What a nanobody needs to hold an acyl carrier protein: a design run, step by step

The target is an acyl carrier protein from Bauldia, possibly one domain of the full protein.

Target sequence: MDTLGRVQKIIAEQLERPSDDVRPETRLENLGDSLDLIEVVYALEVEFKVDVPLNSKAPGESLDTVQDVARIIDRLVAEREAA

Starting nanobody: DVQLVESGGGLVQAGGSLRLSCAASGFTLNDYRMYWGRQAPGKGREWVSGIQGGSDNTAYASSVKGRFTISRDNAKNTLYLQMNNLKPEDTALYYCVKVLYSPSERTERPPRPLYWGQGTQVTVSS

A model of the two together, with the target as the first chain:
């Protein structure tokens, strides 16, 4: 299962949503409030064994959709492996 | 065993300041990532500020950056939120948030990872 598929599964499980609700283009604001999304970040840290920095949502960085989350996770995994 | 007790809220005029406290018991506050969240009537919960466990690395929502400061006092096992230049839109129930488990304690199917207290009301009059 690729990163996107794993992210979709984790989000659906964490937020107790049907899998059909969590598509790559699904907007995060439609899935939960900002504390719900913090819970998702925590679950993703566990799944991917990365540390998501508190300021990972820097100015200019897009974090609108499920796919955006997967891209950030891919970046963090790549950075961990290069270090 | 785990308790989070928020205090320091109240009624304040716009432009005023308040300092919120979150007294933690049952765990060592510095071992965990901690947050302040808030919820205004009729709105979803909003993340306000966070502080990394084991460091002074902090982050803030754009709506409060430059006005609010998160901190902790490890000797008192207490988290703080200093709120300056308060605005009516800051009116909300404020609560501190603990991650339920450290990374080394996580299960393969994580439970709901956040725990929060009952909160302290902040009301900012115009």

Structures and outcomes alike were computed, not measured: each mutation was judged by modelling the complex and rating the predicted interface. Residues are numbered sequentially along each chain as shown, not by an antibody numbering scheme.

The first step made three mutations to the starting design: Y35K + Q52F + V97L. Were the binder to take them on, the predicted result would be a large loss of binding, so the starting design stayed the running best. Tyr35, in CDR1, had packed against the target's Ile38 and Leu54, while Gln52 (CDR2) and Val97 (CDR3) only grazed the target's Leu54 and Leu35. With all three changed, the model no longer placed the binder with any confidence, so there are no new contacts to read. Putting lysine's charge against two greasy residues may have contributed, but the three mutations were not separated.

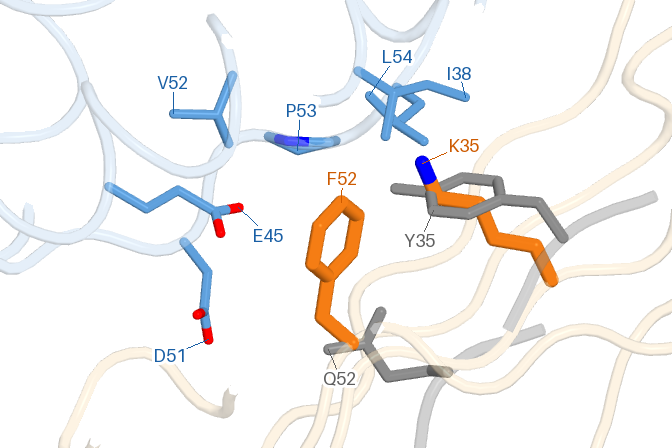
Close-up of Y35K and Q52F, with the old side chains in gray, the new ones in orange and target residues, including Ile38 and Leu54, in blue. The close-ups each come from a single predicted structure, whose polar contacts are dashed; some don't hold up in repeat predictions, and the text doesn't count them.

The next step changed one CDR3 residue, P113Y. With it introduced, binding to the target was predicted to improve, and the mutation was carried forward. Pro113 had packed on the target's Glu39 and Tyr42. Tyr113 made a backbone hydrogen bond to Glu39 and packed on Tyr42, Ala43 and Val46. Nearby, the binder's Tyr35 gained a hydrogen bond to Tyr42 and Leu114 a backbone hydrogen bond to Glu39, while Arg33 lost its salt bridge with the target's Glu45. The likely benefit is that a large aromatic side chain covers more of this mostly nonpolar patch than proline can.

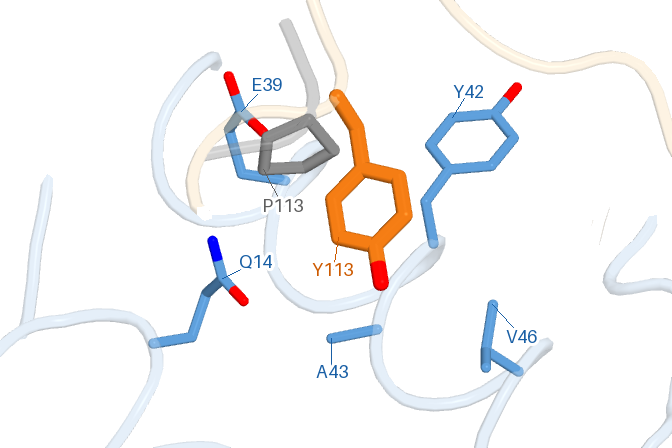
Close-up of P113Y beside the target's Glu39, Tyr42, Ala43 and Val46.

Step three combined G50I + A59P in CDR2 with Y113K in CDR3. The trio was predicted to be unfavorable for binding, and the running best was kept. The whole pose shifted. Lys113 had no steady contact with the target, and Pro59 lost the packing on Leu54 that Ala59 had provided. Ile50 still only brushed Leu54, as Gly50 had. Trp47 now reached Leu54 and Tyr60 made a backbone hydrogen bond to the target's Asn55, but Arg33 lost its contacts with Val52 and Leu54. Lysine lacks the aromatic surface that tyrosine offered at 113, a plausible part of the loss, though the other two mutations could share it.

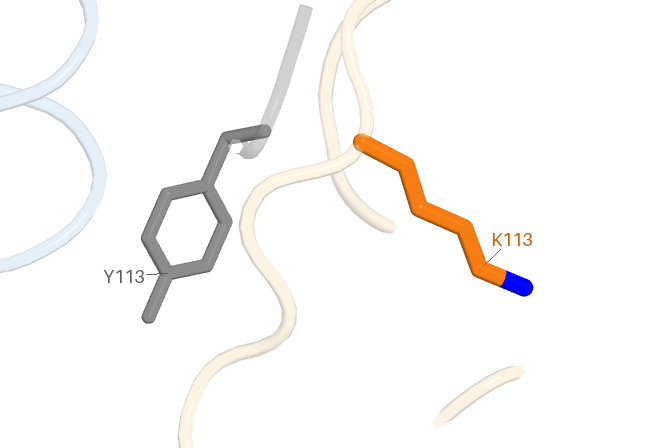
Close-up of Y113K, with the old binder laid onto the new pose and no target residue close enough to be drawn.

Step four tried V99P + S104K + Y113P, all in CDR3, the last restoring the original proline. Once these were made, the interaction with the target was predicted to be undermined, so they were not kept. Pro99 packed on the target's Tyr42 just as Val99 had, and residue 104 had no steady contact before or after. Pro113 kept only packing on Glu39, and Leu114 lost its backbone hydrogen bond to that residue. New salt bridges, from Arg33 to Glu45 and from Arg109 to Glu47, did not make up the difference. The smaller surface at 113 fits the result, but the trio was tested only as a set.

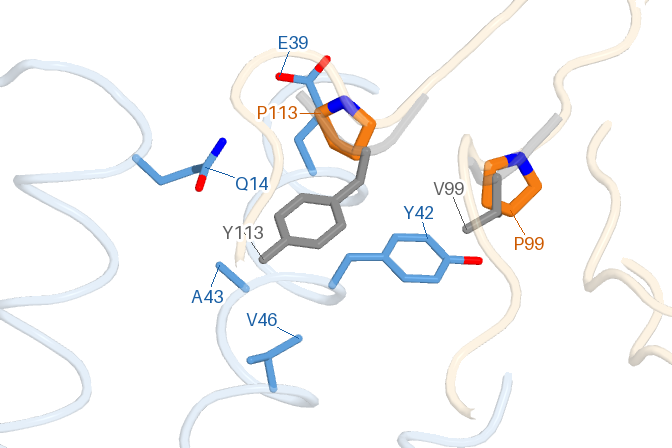
Close-up of V99P and Y113P near the target's Glu39, Tyr42, Ala43 and Val46.

Step five checked R33I + N57F + V99M in silico, one mutation in each CDR; it looked like a binder downgrade, and the running best stood. Arg33 had hydrogen-bonded to the backbone of the target's Val52 and packed on Leu54. Ile33 packed on Tyr42 instead. Phe57 gained packing on Leu54, which Asn57 had hardly touched, and Met99 stayed on Tyr42. Isoleucine cannot replace arginine's polar contact, which may be what cost the design, although the mutations came together.

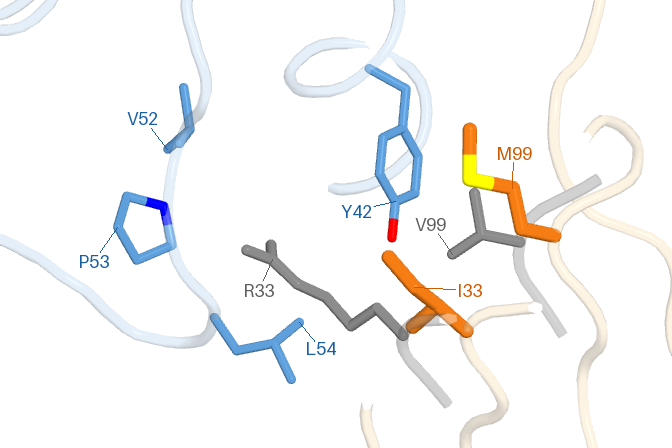
Close-up of R33I and V99M near the target's Tyr42, Val52 and Leu54.

Step six paired V99P + Y113P again, this time with N30D in CDR1. Were the binder to take on this set, the predicted result would be a loss of binding, and it was set aside. Residue 30 had no steady target contact as either asparagine or aspartate, and Pro99 again held on to Tyr42. Pro113 packed on Glu39 and Tyr42 but gave up tyrosine's contacts with Ala43 and Val46, and Leu114 again lost its backbone hydrogen bond to Glu39. Arg33 regained its salt bridge with Glu45. The shared pattern with step four points toward position 113, without proving it.

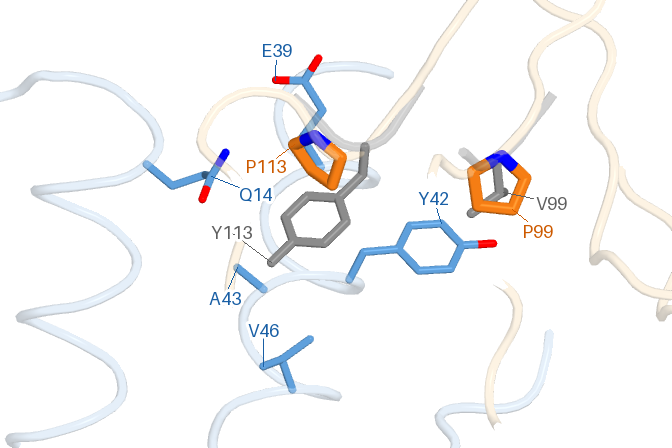
Close-up of V99P and Y113P near the target's Glu39, Tyr42, Ala43 and Val46.

Step seven was a single charge reversal in CDR1, R33E. With it introduced, binding was predicted to stay about the same, so the running best kept its arginine. Glu33 formed a salt bridge with the target's Lys57, hydrogen-bonded to Tyr42 and still packed on Leu54. In exchange, the hydrogen bond to the backbone of Val52 was gone, Tyr35 no longer packed on Leu54, and Pro111 lost a backbone hydrogen bond to Gln14. The target has both acidic and basic residues within reach here, which probably explains why either charge could find a partner.

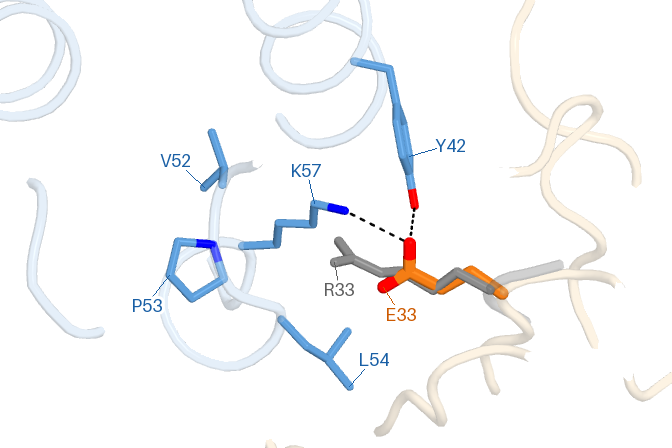
Close-up of R33E near the target's Tyr42, Leu54 and Lys57.

Step eight brought together Y35M in CDR1 and R106F + L114T in CDR3. The set was predicted to be unfavorable for binding and was not kept. Met35 packed on Ile38 and Tyr42 but lost tyrosine's hydrogen bond to Tyr42 and its packing on Leu54. Phe106 kept its contact with Val46 but lost arginine's salt bridge with Asp51 and its hydrogen bond to the backbone of Val50. Thr114 stayed bonded to Glu39 but no longer packed on Ile38. Arg33 regained a salt bridge with Glu45. The losses in polar and greasy contact are consistent with the result, but cannot be ranked.

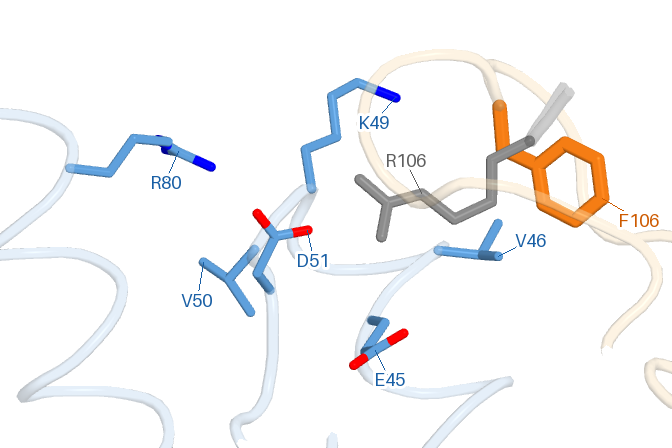
Close-up of R106F near the target's Glu45, Val46, Val50 and Asp51.

Step nine made Q52I in CDR2 and V99P + P103K in CDR3. Once these were made, the interaction with the target was predicted to be strengthened, and all three were carried forward. Ile52 packed on Leu54, where Gln52 had scarcely reached. Lys103 packed on Asp51, which Pro103 had only skimmed. Pro99 kept valine's place on Tyr42. Arg33 recovered its salt bridge with Glu45, and both Tyr35 and Leu114 now packed on Tyr42, though Arg33 and Tyr35 let go of Leu54. A greasy side chain facing leucine and a positive one facing aspartate both make chemical sense, but the credit belongs to the set.

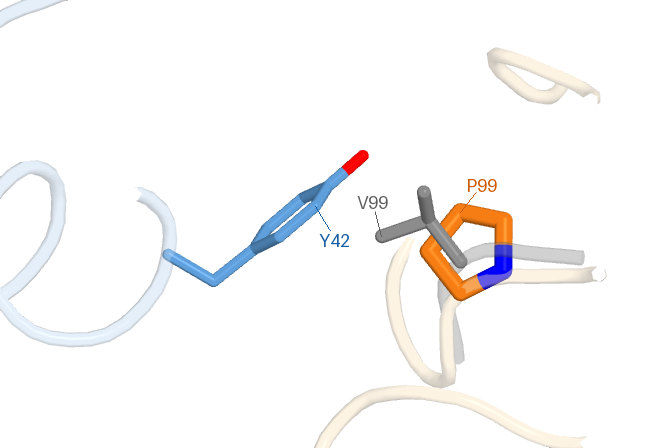
Close-up of V99P beside the target's Tyr42.

Step ten tried R33E again on this new background, with E108Q + P110F in CDR3. Checked in silico, the trio looked like a binder upgrade, and it became the running best. Glu33 exchanged arginine's salt bridge with Glu45 for one with Lys57. Phe110 made a backbone hydrogen bond to Gln14, which Pro110 had barely met, and residue 108 stayed at the edge of Val46. Lys103 now formed a salt bridge with Asp51, while Arg106 gave up its own bridge to Asp51 and packed on Tyr42. Spreading the charged partners out may have helped, but no single mutation can claim the gain.

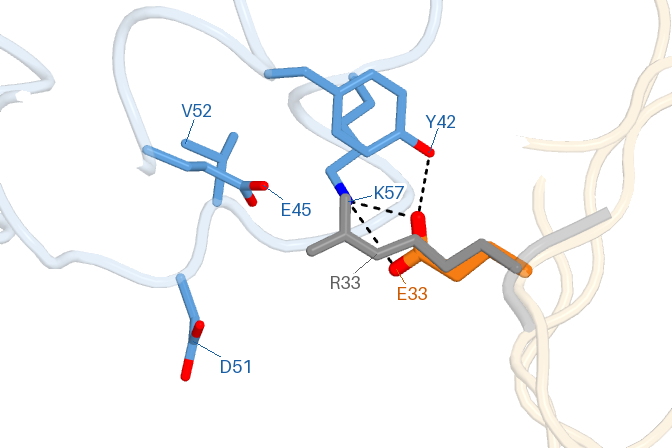
Close-up of R33E near the target's Tyr42, Glu45 and Lys57.

Step eleven reversed three CDR3 changes at once: K103P + Q108E + F110P. Were the binder to take these on, the predicted result would be a loss of binding, so the running best was unchanged. Pro103 lost the salt bridge with Asp51, and Pro110 lost the backbone hydrogen bond to Gln14. Residue 108 again sat only at the edge of Val46. Arg106 and Trp116 also lost their packing on Tyr42 and Leu35, while Trp47 picked up Leu35 and Tyr113 picked up Val46. Proline carries no charge to offer Asp51, a likely part of the cost.

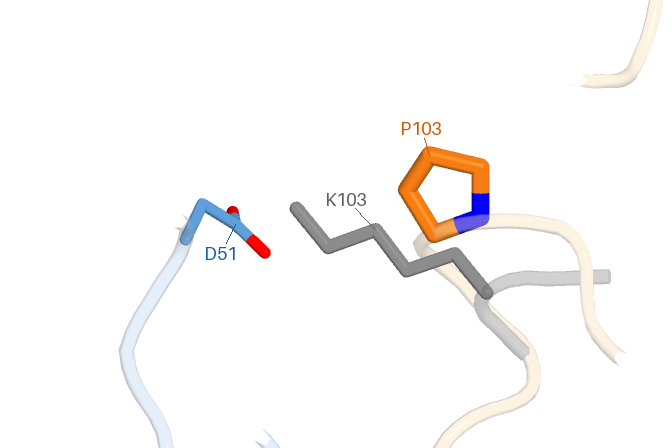
Close-up of K103P beside the target's Asp51.

Step twelve made one CDR3 mutation, R112H. With it introduced, binding was predicted to weaken greatly, and the arginine stayed. The contacts do not explain the size of that drop. Arg112 had only lightly touched Gln14 and Glu39, whereas His112 made a backbone hydrogen bond to Gln14 and packed on Tyr42. The one listed loss was Trp116's packing on Leu35.

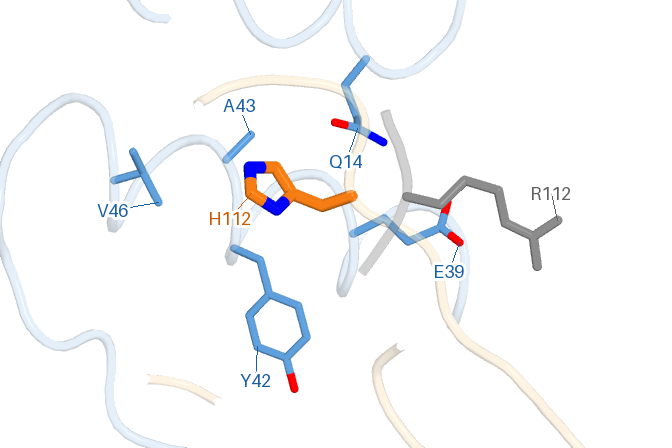
Close-up of R112H near the target's Gln14, Glu39 and Tyr42.

Step thirteen changed T107V in CDR3. The mutation was predicted to be neutral for binding, and the running best was retained. Both threonine and valine merely grazed the target's Val46, and Lys103 added some packing on Asp51. A similar-sized side chain at the rim of the interface probably had little to alter.

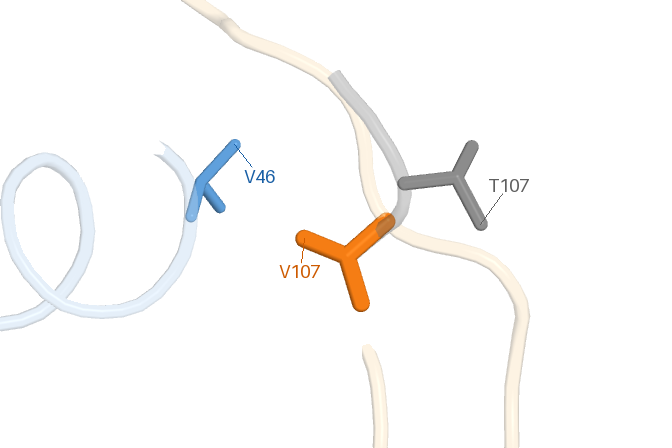
Close-up of T107V beside the target's Val46.

Step fourteen combined T58D in CDR2 with F110I + L114D in CDR3. Once these were made, the interaction with the target was predicted to be severely undermined, and none was kept. Leu114 had packed on Leu35, Ile38, Glu39 and Tyr42 and made a backbone hydrogen bond to Glu39. Phe110 had bonded to Gln14 through its backbone, and Thr58 had skirted Leu54. The changed binder could not be placed with confidence. An aspartate at 114 would bring negative charge to a greasy pocket beside Glu39, a reasonable suspect, though not an isolated one.

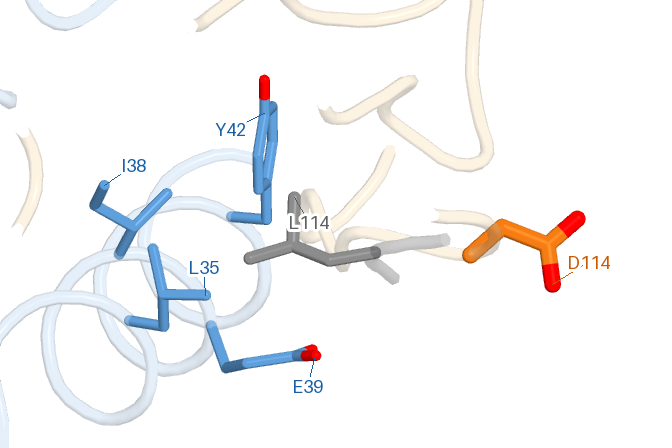
Close-up of L114D, laid onto the earlier design's pose, near the target's Leu35, Ile38, Glu39 and Tyr42.

Step fifteen checked I51V in CDR2 in silico; it looked like a wash, and the isoleucine stayed. Either residue made only slight contact with the target's Leu54. Trimming one greasy side chain to a slightly smaller one likely mattered little at such a marginal contact.

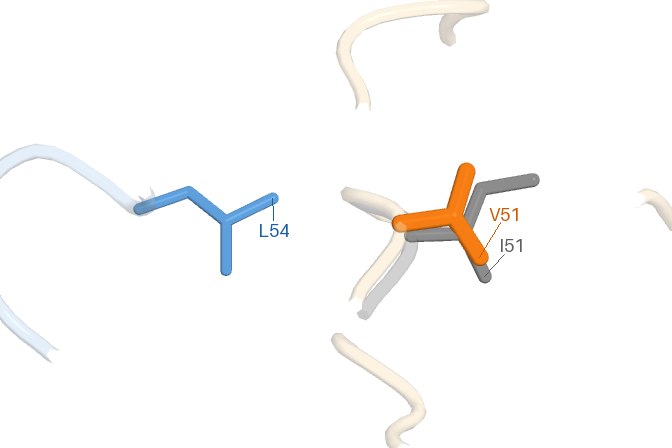
Close-up of I51V beside the target's Leu54.

Step sixteen made T58V in CDR2 and R106Y + F110L in CDR3. Were the binder to take on all three, the predicted result would be no real change in binding, so the running best was kept. Tyr106 packed on Tyr42 and Val46 but lost arginine's salt bridge with Glu45. Lys103 took up a bridge to Glu45, though it also came close to the like-charged Lys57. Leu110 preserved the backbone hydrogen bond to Gln14, Val58 still barely met Leu54, and Trp116 lost its packing on Leu35. Gains and losses may simply have offset one another.

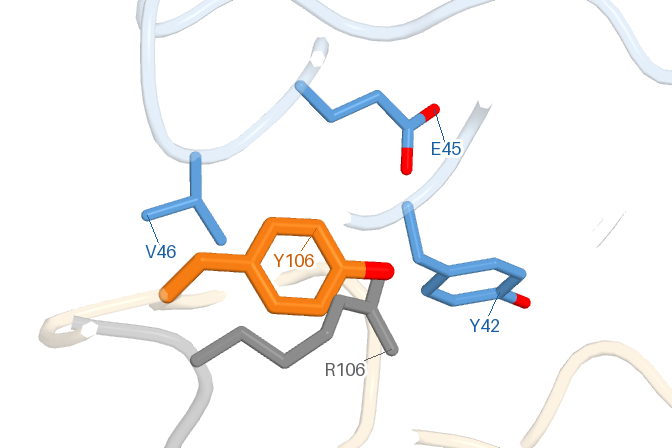
Close-up of R106Y near the target's Tyr42, Glu45 and Val46.

The overall best was therefore the design from step ten, carrying R33E, Q52I, V99P, P103K, E108Q, P110F and P113Y. It was predicted to bind far better than the starting nanobody, with moderate confidence in the modelled interface.

Final design: DVQLVESGGGLVQAGGSLRLSCAASGFTLNDYEMYWGRQAPGKGREWVSGIIGGSDNTAYASSVKGRFTISRDNAKNTLYLQMNNLKPEDTALYYCVKPLYSKSERTQRFPRYLYWGQGTQVTVSS

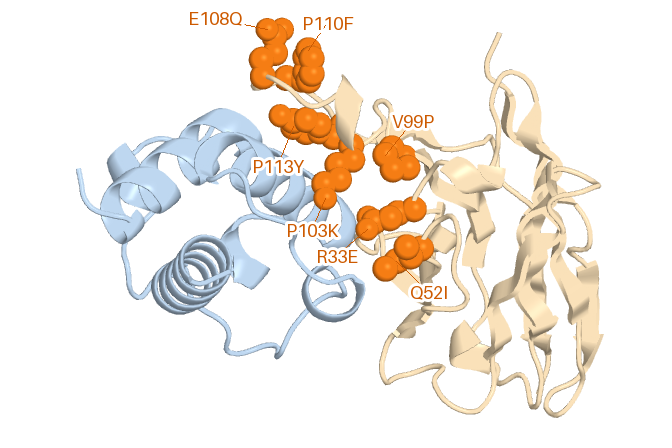
The whole final complex, with the target in pale blue, the binder in pale orange and the side chains that differ from the start as orange spheres.

What does this target want from a binder? The predictions favor greasy and aromatic side chains over its nonpolar surface, ringed by charges matched to its own. At the center, the binder's Leu114 covers Leu35, Ile38 and Tyr42, and Tyr35 reaches Leu54 and Tyr42. Every set that altered either residue fared worse, always in company, so keeping both is the cautious choice, and charge there looks especially risky. Tyrosine at 113 has the clearest support: it helped alone, and the sets replacing it with lysine or proline all lost ground. Isoleucine at 52 suits Leu54, and proline at 99 holds Tyr42 as valine does, but neither was tested alone.

Around that core, the target's acidic residues call for positive partners. Lys103 facing Asp51 is favored, with the doubt that it was always changed alongside others. Arg45, which bridges Asp33 and Asp36, and Arg109, which bridges Glu13, hold prominent places in the final model but were never varied. Arg112 should stay, even though its contacts do not say why. Position 33 can carry either charge, with glutamate pairing with Lys57; isoleucine there appeared only in a losing set. At 106, arginine can pair with Glu45, and tyrosine was tolerated within a neutral set. Phenylalanine at 110 belongs to the best design, and leucine was tolerated in that same neutral set, whereas returning to proline came with a loss. Small greasy swaps at 51 and 107 changed little, so the predictions favor spending effort elsewhere.